Scientist: The target is a GyrI-like domain-containing protein from an unclassified Methylosinus, possibly just one domain of it.

Target sequence: MNVEIVDLAPIRAHLLEHKGPVASIPETWAALWRWHMQAGLAGQALYPIGVSYGDPEADCGFRYCAGLVFPERVAASDDVTTADIPGGRYASYRHVGPYGGIAAAFQKLYGEWLPTSGHEPADRPALEIYRNTPCDAPPEGLITDLLVPVK

Starting minibinder: QNEEDEKKLEKLYDLLKLFMGNEMGWGDFEEELKKVRKAKDIKEKIKLAKEIIASFDEEAKEEVEELLQ

What is the site like?

Colleague: It spans helical target residues P26, A30, W33, R34, H36, M37 and P139, and loop residues 42 to 44 and 133 to 138. All structures and outcomes here are computed, with no experiment behind them. The starting design, our first baseline, has no reliable pose.

Scientist: What does R37F, in the binder's helix 2, do?

Colleague: It is expected to make a weaker binder. A charged side chain becomes aromatic, but neither version docks convincingly, so contacts cannot explain the result. The baseline stays.

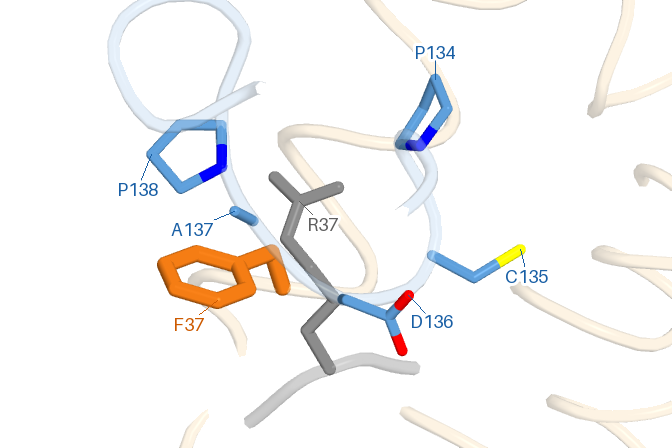
R37F by target P134 to P138, with the old side chain gray, the new one orange and target residues blue. The close-ups each come from a single predicted structure, whose polar contacts are dashed; the text goes by what most predictions agree on, which may be fewer bonds.

Scientist: And L15Y/L67D, in helices 1 and 4?

Colleague: That is predicted to be neutral. Both positions become more polar, the pose remains uncertain, and neither edit is kept.

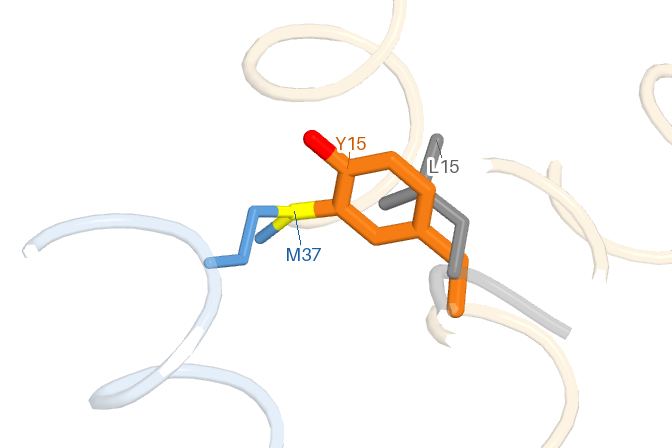
L15Y beside target M37.

Scientist: What about K17L in helix 1?

Colleague: A predicted gain, and the new baseline. A credible pose appears, with the leucine against target W33, T133 and C135. This largely nonpolar patch probably accepts a hydrocarbon side chain more readily than a charge.

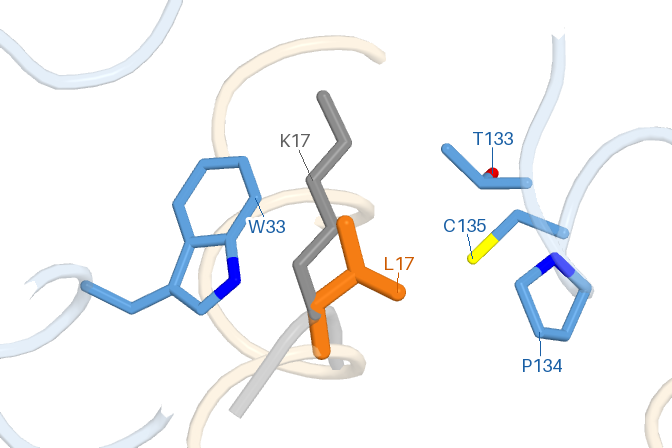
K17L with target W33, T133, P134 and C135.

Scientist: How does L15Q/E30K/L33F fare?

Colleague: It is predicted to be deleterious and is dropped. In the baseline, binder L15 rests on target M37, while in helix 2, E30 grazes target P138 and P139, and L33 meets P134. The variant has no dependable pose. Added polarity, reversed charge or extra bulk could each be responsible.

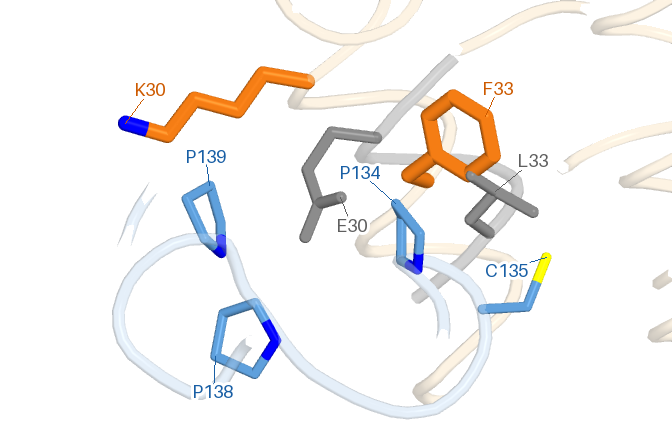
L33F and E30K near target P134, C135, P138 and P139.

Scientist: And Y13W/L15Q/R37P?

Colleague: A large predicted loss, so the baseline holds. Binder Y13 and L15 lie against target C135 and M37, while R37 hydrogen-bonds to the target's P134 backbone and runs along C135 to P138. After the edits, the pose is uncertain. Proline cannot supply that bond and tends to break helices, making it a suspect, though not the only one.

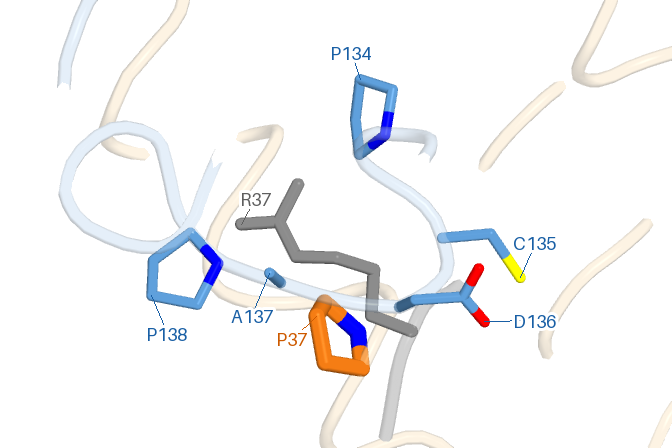
R37P beside target P134 to P138.

Scientist: What comes of L15I/F19M/E30R?

Colleague: We expect a weaker binder and keep the baseline. The variant fails to dock reliably, leaving no counterpart to L15's packing on target M37, or the faint contacts of F19 with target R34 and E30 with the loop prolines. Isoleucine's shape or arginine's charge may fit poorly, but neither is isolated.

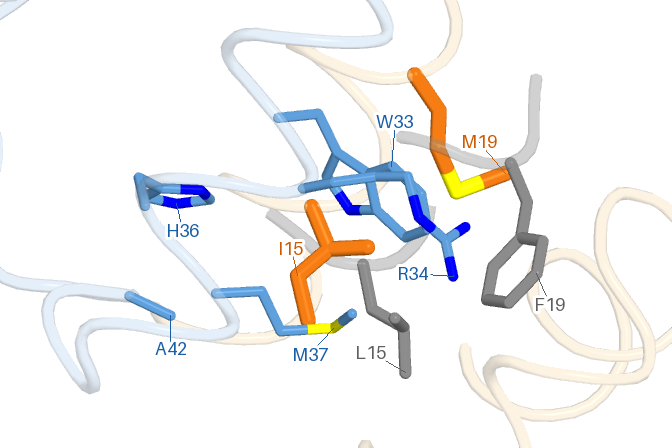
L15I and F19M near target W33, R34, H36, M37 and A42.

Scientist: What about D14H/L16Y, both in helix 1?

Colleague: The pair is predicted to be deleterious and is discarded. Binder D14 sits against target W33 and H36, hydrogen-bonding to H36 and the G43 backbone, while L16 contacts C135. No clear pose survives. Histidine may be unable to reproduce the compact carboxylate's bonds, although the tyrosine could also contribute.

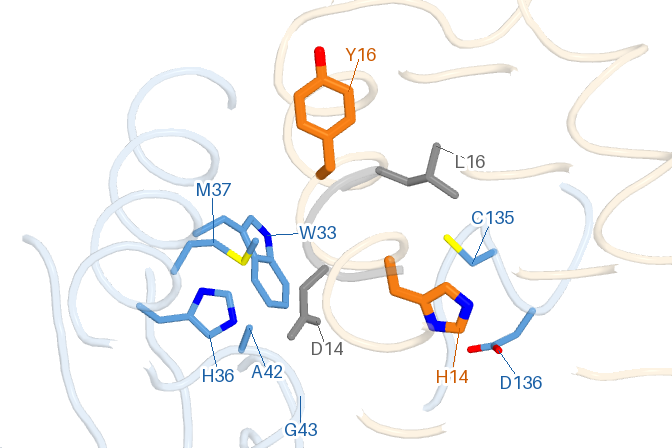
D14H and L16Y, laid onto the earlier pose, near target W33, H36, G43 and C135.

Scientist: And E10Q/Y13K, in the same helix?

Colleague: That is predicted to be beneficial, and it becomes the baseline. Q10 settles against target G43, which the glutamate only skimmed. K13 retains tyrosine's contact with target C135 and adds a salt bridge to D136. Binder R37 also trades its C135 contact for a hydrogen bond to the target's A137 backbone. The charge pairing plausibly helps, but the two edits cannot be separated.

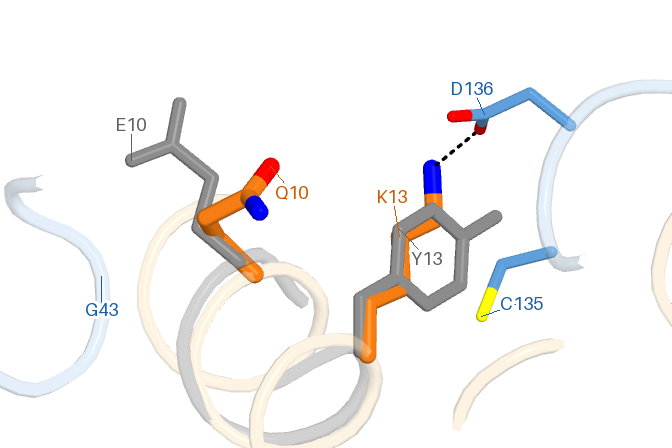
Y13K and E10Q with target G43, C135 and D136.

Scientist: What does K13F/R37V/L67Y do?

Colleague: It is expected to be a far weaker binder, without a trustworthy pose, and is set aside. Phenylalanine cannot form K13's bridge to target D136, and valine cannot make R37's hydrogen bonds to the target backbone. Those seem likelier causes than replacing L67, which only brushes target M37 and A42.

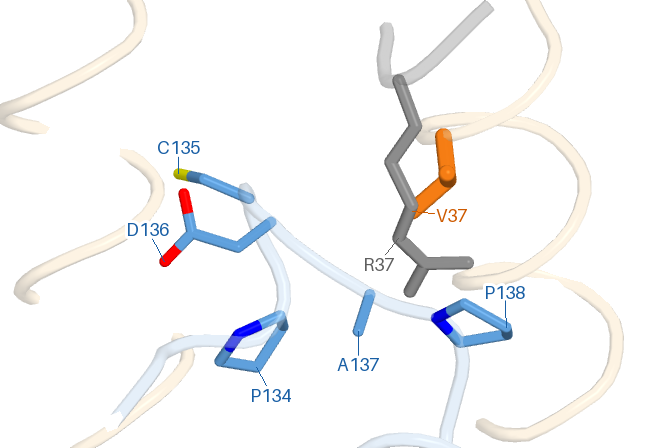
R37V next to target P134 to P138.

Scientist: How about L18M in helix 1?

Colleague: No real change is predicted, so the baseline stands. Methionine keeps leucine's packing on target W33 and R34 but loses A30. Either nonpolar side chain seems to serve.

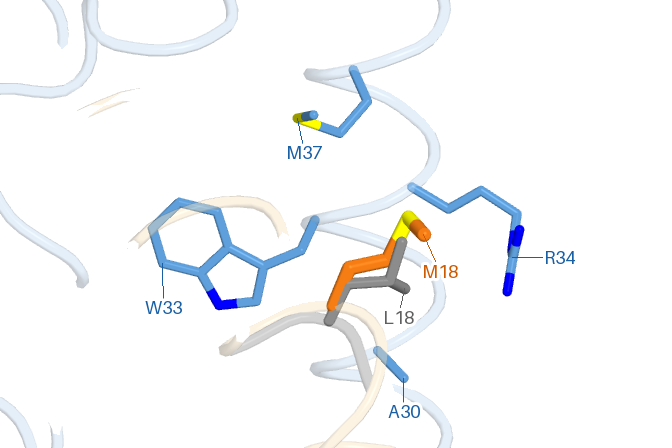
L18M with target A30, W33, R34 and M37.

Scientist: And in combination, L18M/A49L/E63M?

Colleague: This round gives a predicted gain, and all three carry forward. M18 again meets target W33 and R34. L49, in helix 3, just reaches target C135, which alanine did not. In helix 4, M63 gives up glutamate's salt bridge to target R34 and makes no lasting contact. Since L18M alone is neutral, the other edits probably matter, but the contacts hardly explain how.

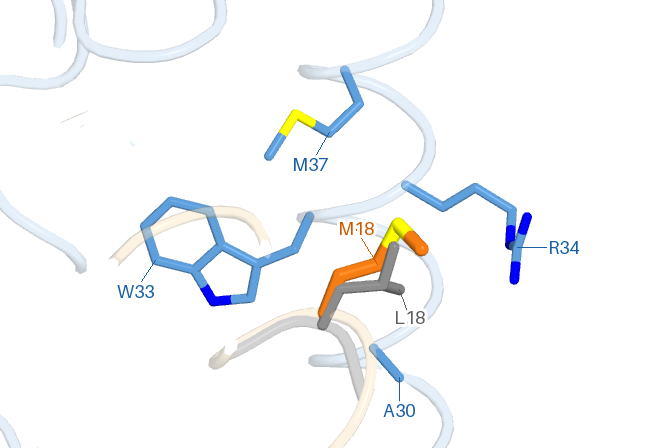
L18M amid target A30, W33, R34 and M37.

Scientist: What happens with F19W/E23D/R37G?

Colleague: A large loss is predicted, and nothing is kept. Binder F19 has no stable target contact here, and E23, in a loop, only grazes target Y99. R37, however, grips the target's P134 to P138 stretch through packing and hydrogen bonds. Glycine removes that whole side chain and may loosen helix 2, which could explain why no firm pose remains.

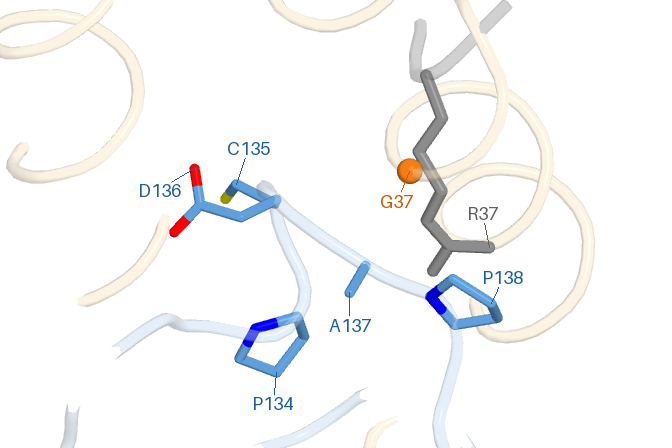
R37G alongside target P134 to P138.

Scientist: And N22S in helix 1?

Colleague: It is predicted to be neutral and is not adopted. Asparagine lightly touches target P26, and serine lightly touches P26 and A30. Either small polar residue seems acceptable at this edge.

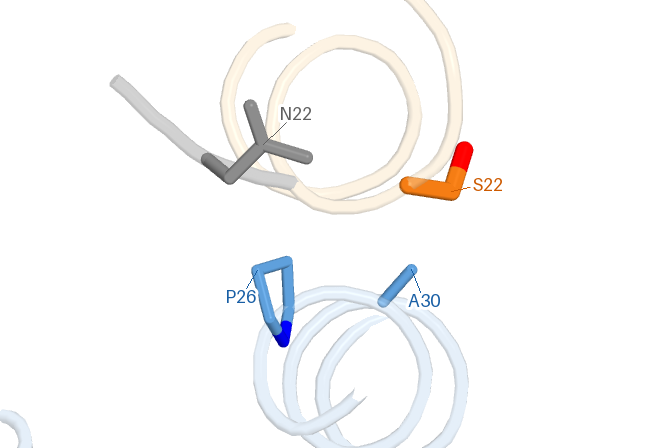
N22S near target P26 and A30, with the old binder laid onto the new pose.

Scientist: What about F19A/G21D/L33I?

Colleague: Expect a much weaker binder, so the baseline remains. Binder position 19 has no persistent target contact either way. D21 loses glycine's light contacts with target P26, W29 and A30, and I33 only skims target P134 and C135, whereas leucine rested on C135. Looser packing or a charge near nonpolar residues may hurt, and removing phenylalanine might unsettle the binder's own fold.

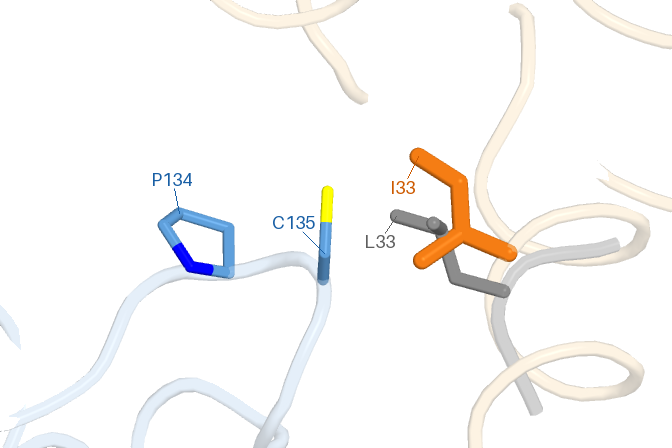
L33I with target P134 and C135.

Scientist: How does E30W/L49V compare?

Colleague: It comes out as a predicted loss and is dropped. Binder W30 lies against target P134 and P139, where glutamate only brushed P138 and P139, and binder L33 gains contact with P134. V49 loses leucine's slight touch on target C135. The added packing does not explain the loss; perhaps the smaller valine supports the fold less well.

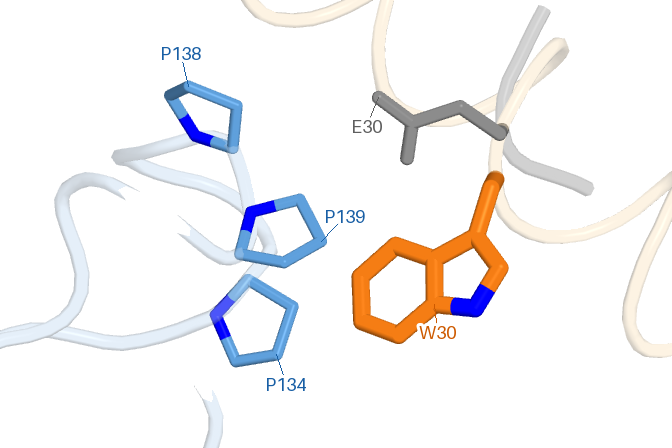
E30W beside target P134, P138 and P139.

Scientist: And W26I/A54E, in helices 2 and 3?

Colleague: This is expected to be a stronger binder and takes over as the baseline. Isoleucine touches target P134 less than tryptophan did, and binder position 54 makes no regular target contact before or after. The contacts leave the gain unexplained.

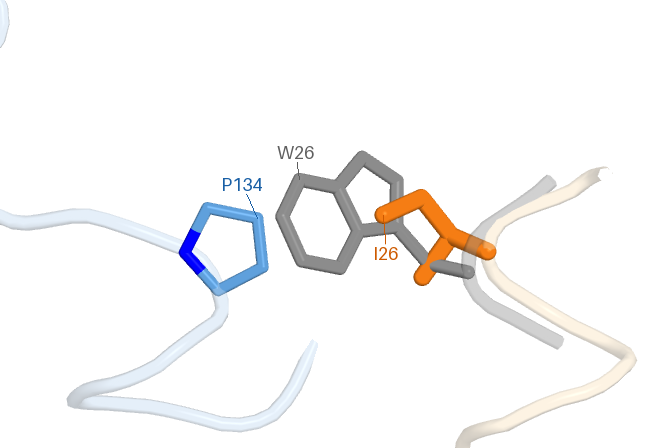
W26I next to target P134.

Scientist: What does M20A/M24E do?

Colleague: The prediction is essentially unchanged, and so is the baseline. Neither binder position, in helix 1 and the following loop, consistently contacts the target in either version, which may explain the tolerance.

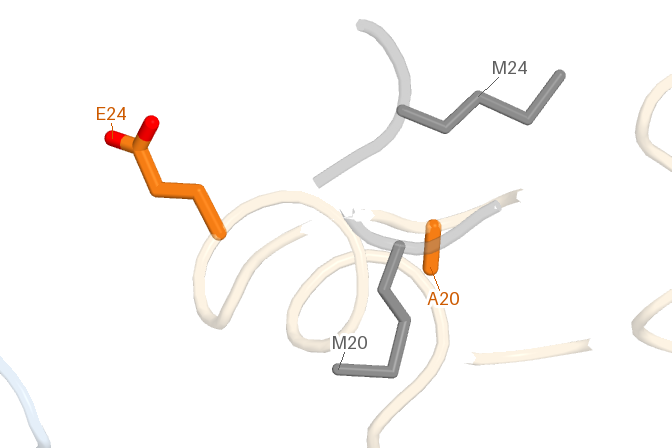
M24E and M20A, with the old binder laid onto the new pose and no target residue close enough to draw.

Scientist: What about L15V/L17K/M18R?

Colleague: It is predicted to be strongly deleterious and is not kept. V15 still meets target M37, and K17 still meets W33 and T133. R18 retains W33 but puts a positive charge near target R34, where methionine packed. Repulsion there and a charge against the tryptophan probably cost more than the surviving contacts suggest, consistent with the earlier predicted benefit of K17L.

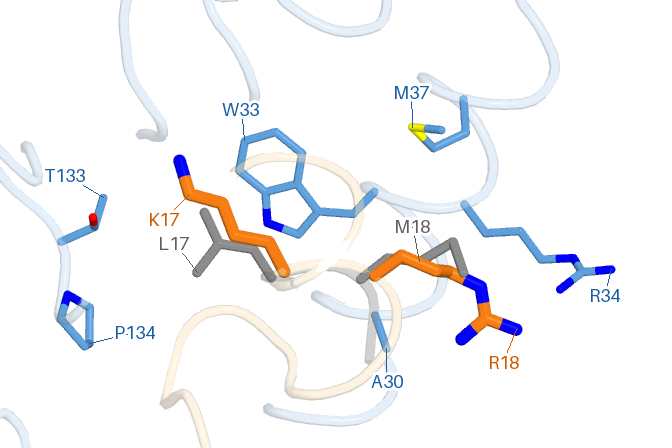
M18R and L17K near target A30, W33, R34, M37, T133 and P134.

Scientist: And L16F/K38E/L67I?

Colleague: A predicted gain, and all three enter the baseline. F16 contacts target C135 as leucine did, and binder L33 and R37 now close against C135 too. Position 38, in helix 2, has no steady contact either way, while I67 touches target M37 less than leucine did. Tighter packing around the cysteine may be the reason, though no single edit can be credited.

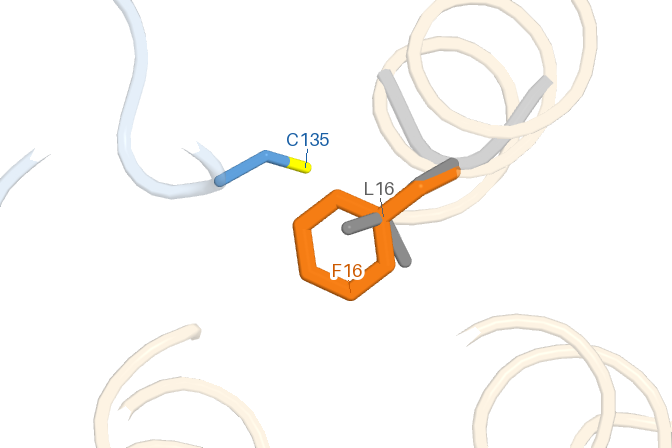
L16F against target C135.

Scientist: Which design is best overall?

Colleague: The one from that round, which has a confidently modelled interface and is expected to be a far stronger binder than the start.

Final sequence: QNEEDEKKLQKLKDLFLMFMGNEMGIGDFEEELKKVREAKDIKEKIKLLKEIIESFDEEAKEMVEEILQ

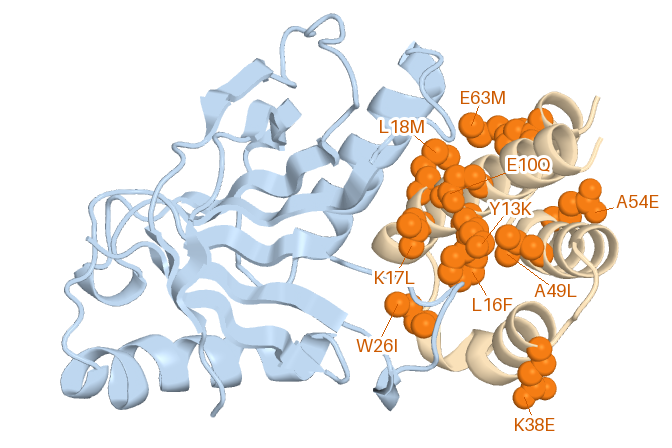
The final complex, with the target pale blue, the binder pale orange and side chains that differ from the start as orange spheres.

Scientist: So what does this target want from a binder?

Colleague: The predictions favor a nonpolar face on helix 1: L15 against target M37, F16 against C135, L17 against W33 and T133, and methionine or leucine at 18 against W33 and R34. On helix 2, binder I26 and L33 cover target P134, with L33 also reaching C135, and E30 rests on P139. In the final model, binder M63 from helix 4 also packs on target M37.

Polar partners surround that face. Binder D14 hydrogen-bonds to target H36 and the G43 backbone, Q10 packs on G43, and K13 and E59 form salt bridges with target D136 and R34, respectively. Binder R37 lies along the target loop and bonds to its P134 backbone.

The predictions argue against replacing binder R37, since every variant that does so fares worse, and against lysine at 17. With less certainty, because the edits come in groups, they also disfavor positive charge at 18, near target R34, and disturbing binder D14, L15, E30 or L33.